Nanobody mutations against a Eubacterium Spo0A homolog

The starting design is a nanobody for which no reliable bound position is predicted. Its target is the stage 0 sporulation protein A homolog from Eubacterium. All structures and binding outcomes here come from computation, not experiment.

Target: MRLAFVDDDYGEIKKLTTMIDKELHGTVYSSCTKQLFSTGETFLSVWKPGMYDIVFLDIFMDQLTGVDVARQIRKTDASVKIIFCTTSNEFASESYCVDASFYLVKPFSQNMVHTMVQKLIKVDSRLSLFITLPNDRKLYLRDIIYGEYINHKIFIHTKSRNDISFRMSFGNFLELISPFSFLISCCKGIIVNLYEVINKENNCFILSDNSTIPISRRKIKEINNVYADFIFEKMKDKMLNDEAN

Starting design: QVQLVESVGGLVQPGDSLRLSCAASGPTFNLYSMAWFRQVPGKEREFVSHIYIDGRTEYADSVEGRFTISRDSAKRTVYLQMNTLAPEDTAAYYCAAARGDWLDVDNPDIYDSWGQGTLVTVSS

Here is the predicted structure of the unmutated complex.
Amino acid sequence: MRLAFVDDDYGEIKKLTTMIDKELHGTVYSSCTKQLFSTGETFLSVWKPGMYDIVFLDIFMDQLTGVDVARQIRKTDASVKIIFCTTSNEFASESYCVDASFYLVKPFSQNMVHTMVQKLIKVDSRLSLFITLPNDRKLYLRDIIYGEYINHKIFIHTKSRNDISFRMSFGNFLELISPFSFLISCCKGIIVNLYEVINKENNCFILSDNSTIPISRRKIKEINNVYADFIFEKMKDKMLNDEAN
Amino acid sequence: QVQLVESVGGLVQPGDSLRLSCAASGPTFNLYSMAWFRQVPGKEREFVSHIYIDGRTEYADSVEGRFTISRDSAKRTVYLQMNTLAPEDTAAYYCAAARGDWLDVDNPDIYDSWGQGTLVTVSS
């Protein structure tokens, strides 16, 4: 799980991260990374869609506000969890325009952080998962748009535009991803991340990078059922997340 | 990414001082936080020290007060001043770089660039 913190108050953020580490201890998320940015401008200069799982934003910053940063994020990444941090009840009305997942009032309490962690992990835990590649590199599953097998190599097309390749048979790759129901093979030598599908038309998936992936004729009925089940579960999860706000 | 080259280490006596340097090449050095790790053969790499982009520093408990990390942006170099060396400080020393500032500075996974390592031997 990859966390970003956009706040110039280092002392408060260290307290928050200590509380987060306490909540994640003994879970599969206990080894999360935590990147710090002191301004909205420095964050946006390096940020790309799919780069983080959760972004913590201080609302009141000198140049760009946390709300301004969240607006930029939402232009290209609708799924990343945004957590606002604020000093008081002065949480401005404009902040509900950006579909924030949670807010935290400074000074932080362990009970408040507990509630936040329970809601976030329970709703969207699968997108923080990774697989270990043959060279011990971590491939985060939410970064995968699609993969293709070409000439004894797997090529992974990523949201972060850090596309990767490695030597593996397609059969071995299918076994590696088999625990994850949202990673499917819809035609020979191709896997698709269903979270990256924006439309299904003319027996093709249209992906978030505008790639078009055909569904093989033998698999059309199976893939239609798998996609319908995925859409139903995604809609159910969205309703639970919206009610928790 | 940056490429990192450590200075030649050395053989020293207990109580001696030694200064390591790590030269960085490639794109903008000032976008990287820097660290030192060390490794005794047959053991895992151990965090030694970290310097943030803004110059704030962190140390492992075992070296705090004896070692000092510093950086020189003009020379694109990070330094480790090692004072009051003991036989327990004998290890291969590695410099490492991470893009941006991180809160989990003792986690090797945040560092995307590593030096080749340099041996420091403190004789008994």

All mutations are in the nanobody, and numbering is sequential along each chain. Each variant is made from, and compared with, the best design so far.

1. Are arginine 56 to tryptophan and arginine 99 to proline expected to increase affinity for the target? Prediction: Yes, an increase is expected. Trp56 in CDR2 lies against the target's helical Tyr10, while Pro99 in CDR3 only grazes target Gln35. Aromatic packing plausibly helps anchor the nanobody, though either mutation could be responsible. Both are kept.

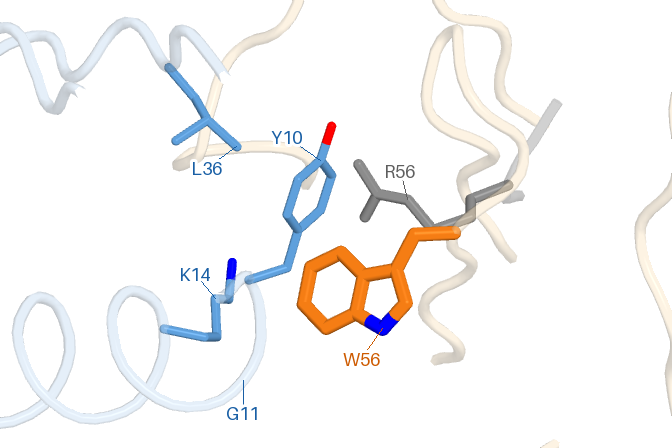
Arginine 56 to tryptophan near target Tyr10 and Leu36, with the old side chain gray, the new one orange and target residues blue. These views use one predicted model apiece and draw its polar contacts as dashes; the description keeps to bonds found in a majority of the models.

2. Is the variant with leucine 103 to alanine and aspartate 104 to glutamate a weaker or stronger partner? Prediction: Much weaker, it appears. Leu103 in CDR3 packs against target Phe5, Ile13, Thr17, Lys34 and Leu36, whereas Asp104 makes only glancing contact. The variant has no dependable placement, perhaps because alanine gives up hydrophobic contact that this design needs. It is dropped.

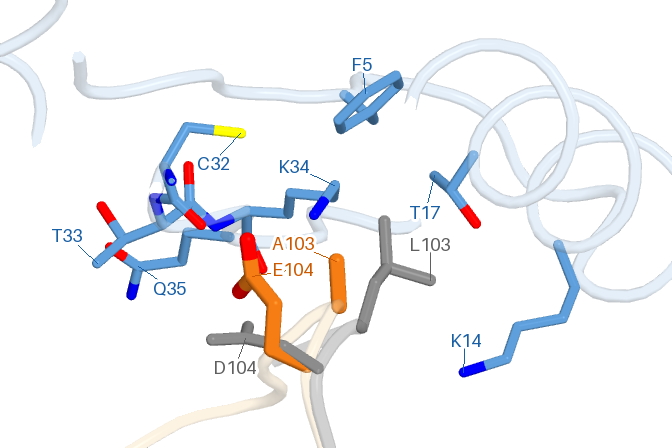
Leucine 103 to alanine and aspartate 104 to glutamate, overlaid on the earlier pose near target Phe5, Thr17 and Lys34.

3. How do tyrosine 52 to lysine, aspartate 54 to phenylalanine and leucine 103 to aspartate affect binding? Prediction: Negative, strongly so. In CDR2, Tyr52 rests on target Tyr10 and Leu36, and Asp54 hydrogen-bonds to Tyr10. The discarded variant finds no settled position. Charges at 52 and 103 probably suit their largely nonpolar surroundings poorly, but no mutation is isolated.

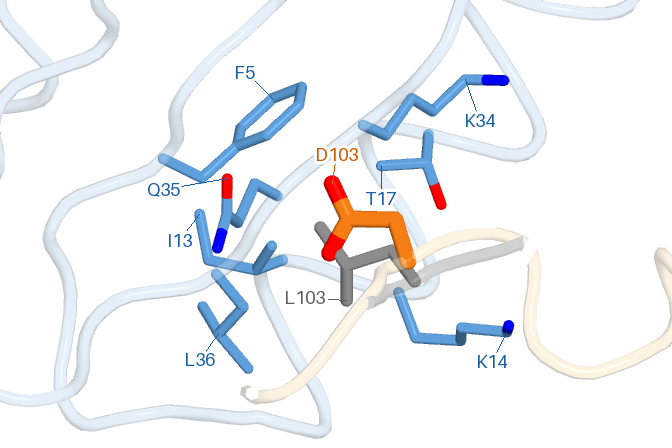
Leucine 103 to aspartate, overlaid on the earlier pose near target Phe5, Ile13 and Leu36.

4. Do aspartate 101 to glutamate and aspartate 104 to glutamate improve complementarity at the interface? Prediction: No, modelled binding worsens greatly. Asp101 in CDR3 pairs backbone to backbone with Leu36 on a target strand, and Asp104 brushes the same stretch. Both mutations keep the charge and add length, yet the placement becomes uncertain. The contacts do not explain why, and neither is kept.

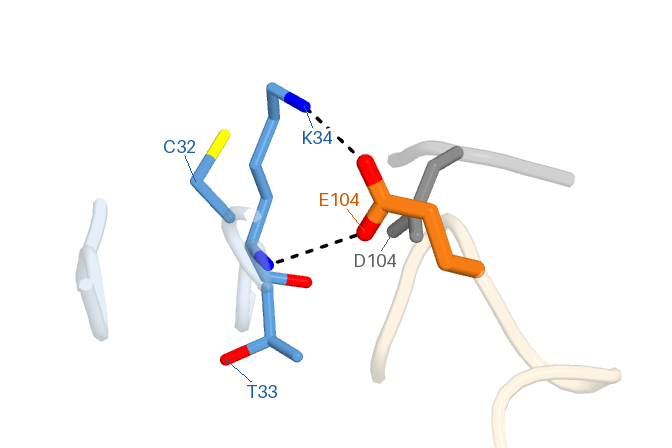
Aspartate 104 to glutamate beside target Cys32, Thr33 and Lys34.

5. What is the binding consequence of glycine 100 to leucine, leucine 103 to alanine and aspartate 104 to glutamate? Prediction: Enhanced binding. Gly100 in CDR3 has no consistent contact, but Leu100 reaches the target's hydrophobic Phe37 and Val46. Ala103 packs less widely than leucine while retaining backbone hydrogen bonds to target Lys14 and Lys34. Glu104 gains a salt bridge to Lys34 and a hydrogen bond to its backbone. Only Leu100 distinguishes this from variant 2, so it accounts for the turnaround, perhaps by supplying another hydrophobic anchor. All three carry forward.

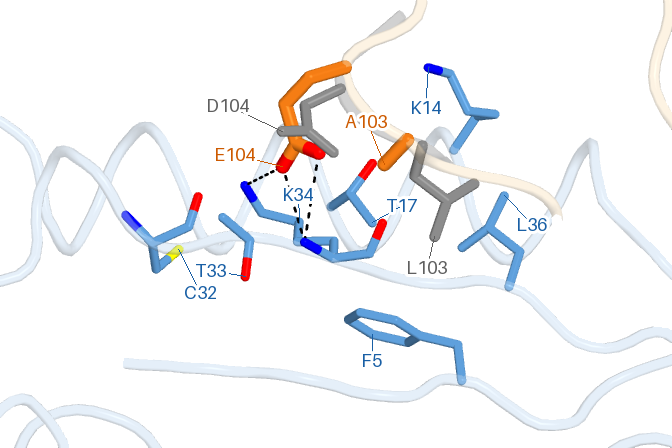
Leucine 103 to alanine and aspartate 104 to glutamate near target Lys14, Thr17 and Lys34.

6. Are tryptophan 56 to arginine and alanine 103 to leucine expected to raise affinity? Prediction: No; a decrease is expected. Arg56 still touches target Tyr10 and hydrogen-bonds to the Asp8 backbone. Leu103 adds packing on target Leu36 but loses the hydrogen bond to Lys14, and Glu104 loses its bond to the Lys34 backbone. The new contacts apparently do not repay these losses, so Trp56 and Ala103 stay.

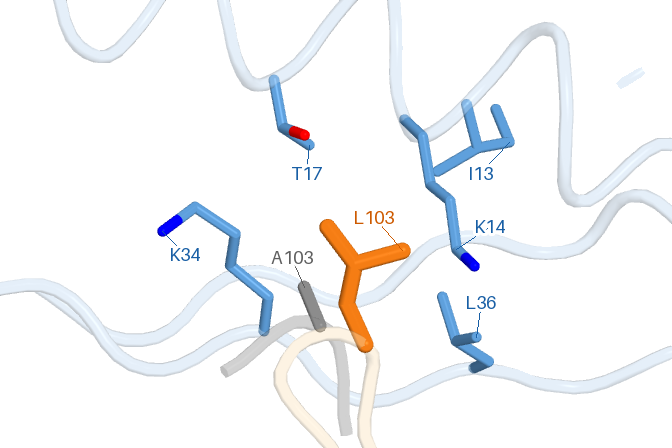
Alanine 103 to leucine among target Lys14, Thr17, Lys34 and Leu36.

7. Do glutamate 58 to aspartate and alanine 103 to tryptophan make a weaker or stronger partner? Prediction: Far weaker, it appears. Glu58 in CDR2 forms a salt bridge with target Lys14, and Ala103 sits against target Thr17 and Lys34. The variant cannot be placed reliably and is set aside. Tryptophan may be too bulky between helix and strand, although the shorter acid could also matter.

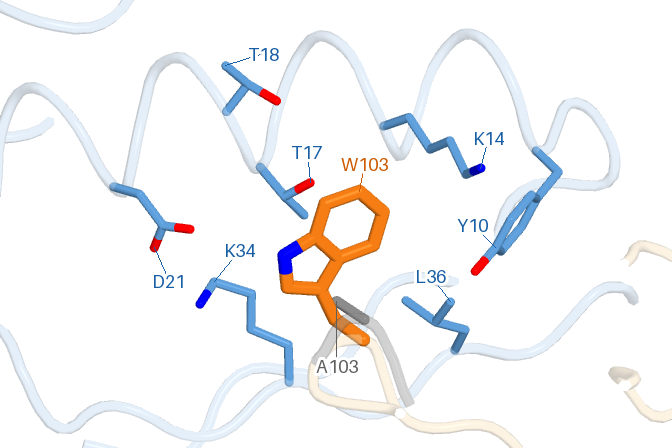
Alanine 103 to tryptophan near target Lys14, Thr17 and Lys34.

8. What is the effect of leucine 100 to glycine and glutamate 104 to aspartate on binding? Prediction: Negative, by a wide margin. These reversions remove the side chain packed on target Phe37 and Val46 and shorten the acid paired with target Lys34. No clear binding position remains, consistent with Ala103 needing support from its neighbours. Leu100 and Glu104 are retained.

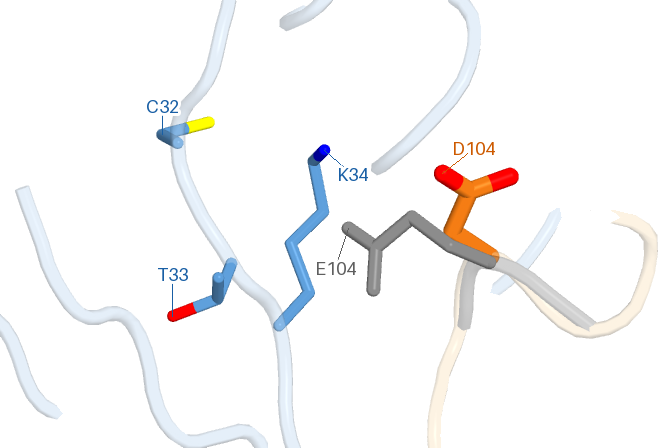
Glutamate 104 to aspartate, overlaid on the earlier pose beside target Thr33 and Lys34.

9. Do leucine 100 to phenylalanine, tryptophan 102 to glutamate and glutamate 104 to glutamine improve complementarity? Prediction: No, computed binding worsens sharply. Phe100 keeps target Val46 but trades Phe37 for Gln35 and Met51. At CDR3 position 102, tryptophan's packing on target Thr33 and Gln35 gives way to a hydrogen bond with the Lys34 backbone. Neutral Gln104 cannot form the Lys34 salt bridge and bonds to target Asp21 instead. The looser grip on the strand probably matters, and the variant is dropped.

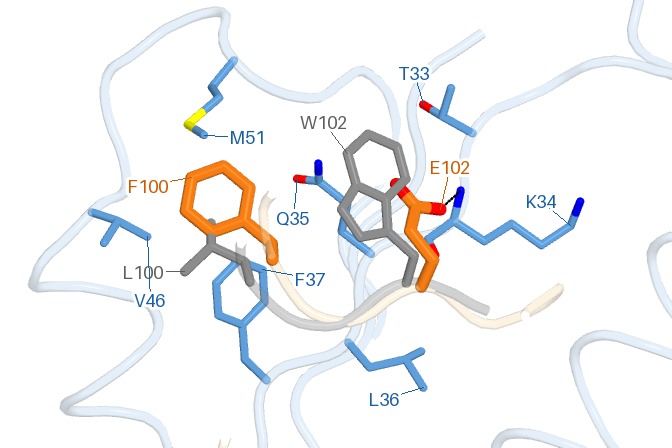
Leucine 100 to phenylalanine and tryptophan 102 to glutamate near target Thr33, Gln35, Phe37 and Val46.

10. How would you summarise binding after aspartate 101 to leucine and glutamate 104 to isoleucine? Prediction: Greatly reduced binding. Asp101 hydrogen-bonds to target Tyr10 as well as the Leu36 backbone, and Glu104 engages target Lys34. Hydrocarbon side chains offer neither hydrogen bonds nor charge pairing, which may explain why the variant has no trustworthy placement. Both acids stay.

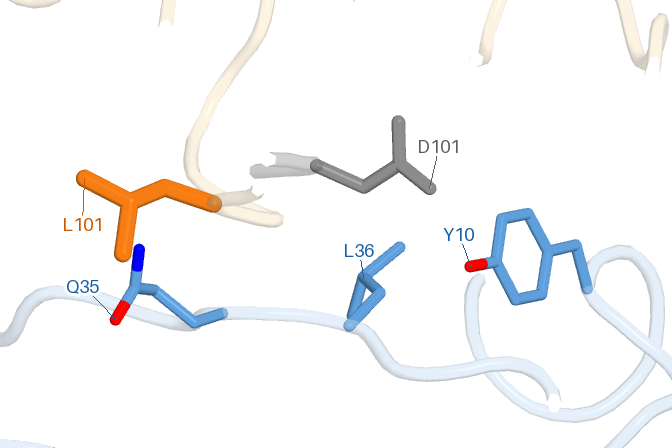
Aspartate 101 to leucine, overlaid on the earlier pose near target Tyr10, Gln35 and Leu36.

11. Are threonine 28 to asparagine and aspartate 54 to alanine expected to increase affinity? Prediction: Yes, an increase is expected. Position 28 in CDR1 makes no lasting contact with either side chain. Asp54 by now only skims target Tyr10 and Ser38, whereas Ala54 packs on Tyr10. A methyl group may suit the ring better than an underused charge, though the mutations are not tested separately. Both are kept.

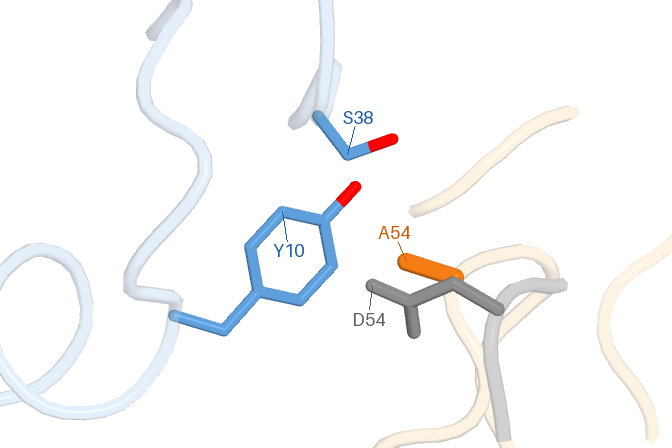
Aspartate 54 to alanine beside target Tyr10 and Ser38.

12. Is the variant with tryptophan 102 to glutamine and alanine 103 to leucine a weaker or stronger partner? Prediction: Much weaker, it appears. Trp102 lies on target Thr33 and Gln35, but Gln102 scarcely meets the strand. Leu103 reaches target Leu36 yet loses the backbone bonds to Lys14 and Lys34, and Glu104 lets go of Lys34 too. CDR3 seems to lose its close fit along the strand, and the variant is discarded.

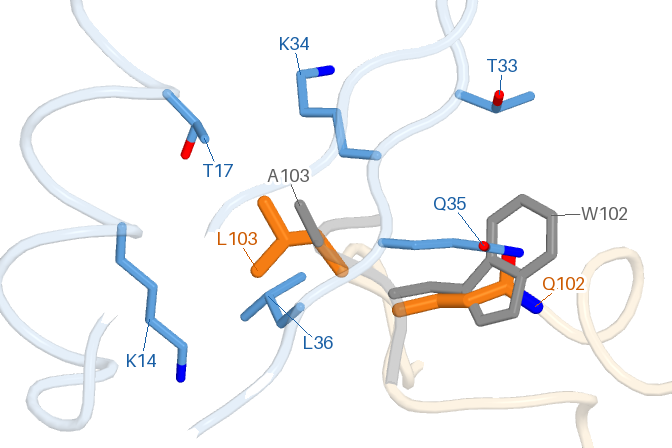
Alanine 103 to leucine and tryptophan 102 to glutamine near target Thr33, Lys34, Gln35 and Leu36.

13. How do tyrosine 52 to leucine and tryptophan 56 to tyrosine affect binding? Prediction: Negative, markedly. Both smaller side chains still touch target Tyr10, but position 52 loses target Leu36, position 56 loses target Asp9, and the nanobody shifts. The original rings probably brace it better around Tyr10, and they remain.

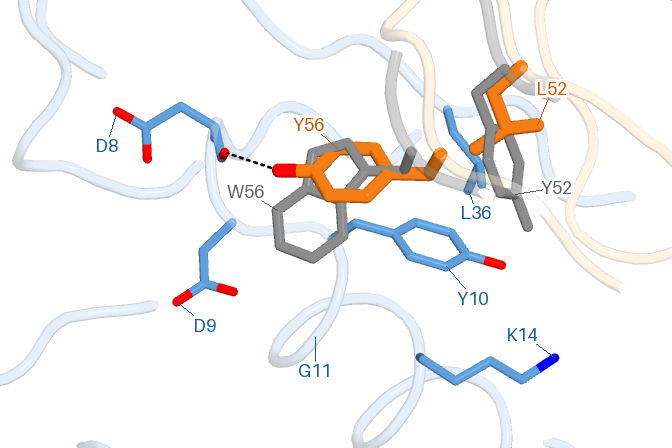
Tryptophan 56 to tyrosine and tyrosine 52 to leucine near target Asp9, Tyr10 and Leu36.

14. Do glutamate 58 to aspartate and aspartate 106 to proline improve complementarity? Prediction: Yes, modelled binding improves. Position 58 exchanges its salt bridge with target Lys14 for packing and hydrogen bonding with target Tyr10. Tyr52 also gains a hydrogen bond to Tyr10, and Ala103 reaches target Leu36, though Trp102 loses target Gln35. Position 106 makes no steady contact before or after, but proline might stiffen CDR3. Both mutations are kept. That Asp58 is tolerated here suggests Trp103 is the likelier problem in variant 7.

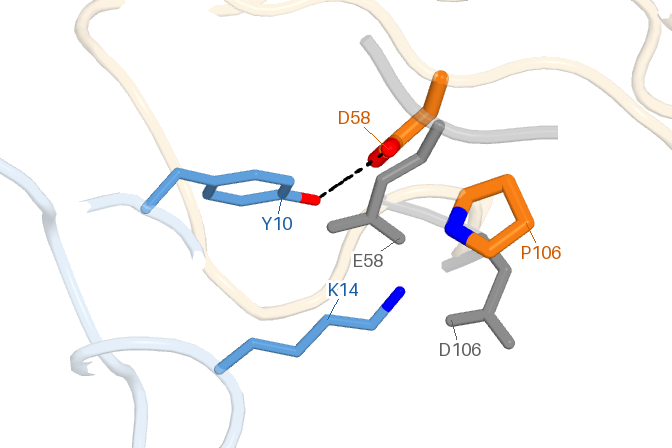
Glutamate 58 to aspartate and aspartate 106 to proline, with target Tyr10 and Lys14.

15. What is the binding consequence of leucine 31 to proline and tyrosine 52 to arginine? Prediction: Greatly reduced binding. Leu31 in CDR1 just grazes target Val46, while Tyr52 packs against and hydrogen-bonds to target Tyr10. The variant has no convincing placement and is dropped. Arginine may replace the ring poorly, or proline may distort CDR1.

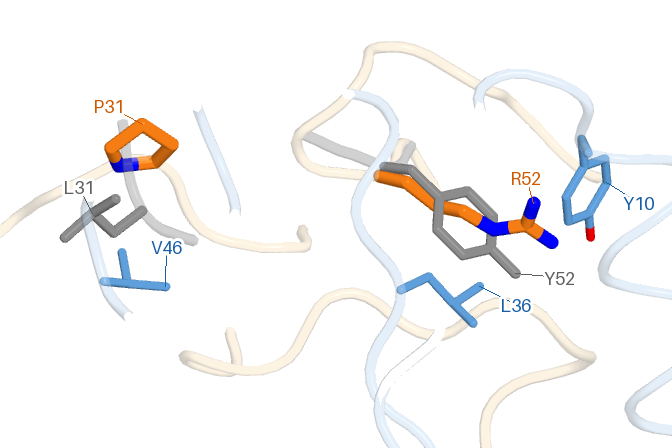
Tyrosine 52 to arginine and leucine 31 to proline, overlaid on the earlier pose near target Tyr10, Leu36 and Val46.

The best design overall is variant 14, with a confidently modelled interface and far better predicted binding than the start.

Final design: QVQLVESVGGLVQPGDSLRLSCAASGPNFNLYSMAWFRQVPGKEREFVSHIYIAGWTDYADSVEGRFTISRDSAKRTVYLQMNTLAPEDTAAYYCAAAPLDWAEVPNPDIYDSWGQGTLVTVSS

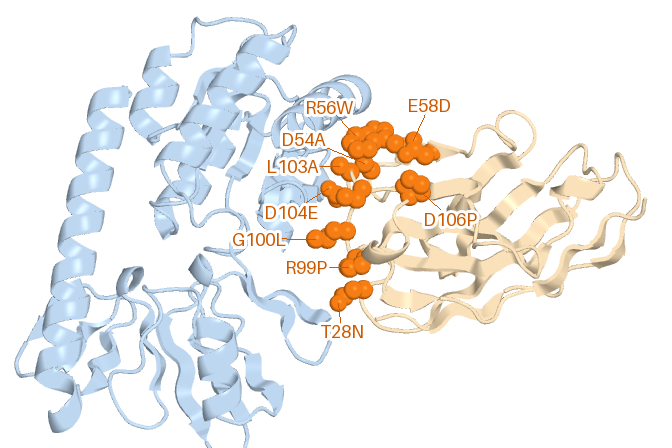
The final complex, with the target pale blue, the nanobody pale orange and side chains that differ from the start as orange spheres.

The predictions favor a binder that surrounds target Tyr10 with CDR2 and lays CDR3 along the target strand from Thr33 to Leu36. In CDR2 they favor aromatic Tyr52 and Trp56, the latter also covering target Ile13, Leu36 and Ser38, with a small Ala54 and a short, hydrogen-bonding Asp58.

In CDR3 they favor hydrophobic Leu100, which ends up against target Gln35, and the broad ring of Trp102 on target Thr33. Asp101 and Ala103 pair their backbones with target Leu36 and Lys34, and Glu104 supplies a long acid for Lys34. The small Ala103 is favored only alongside Leu100 and Glu104.

The predictions disfavor variants that replace Tyr52, Trp56, Asp101 or Trp102, remove the charge at 104, or put a charge or a bulky ring at 103. Because these mutations come in combinations, each is a caution rather than an isolated effect.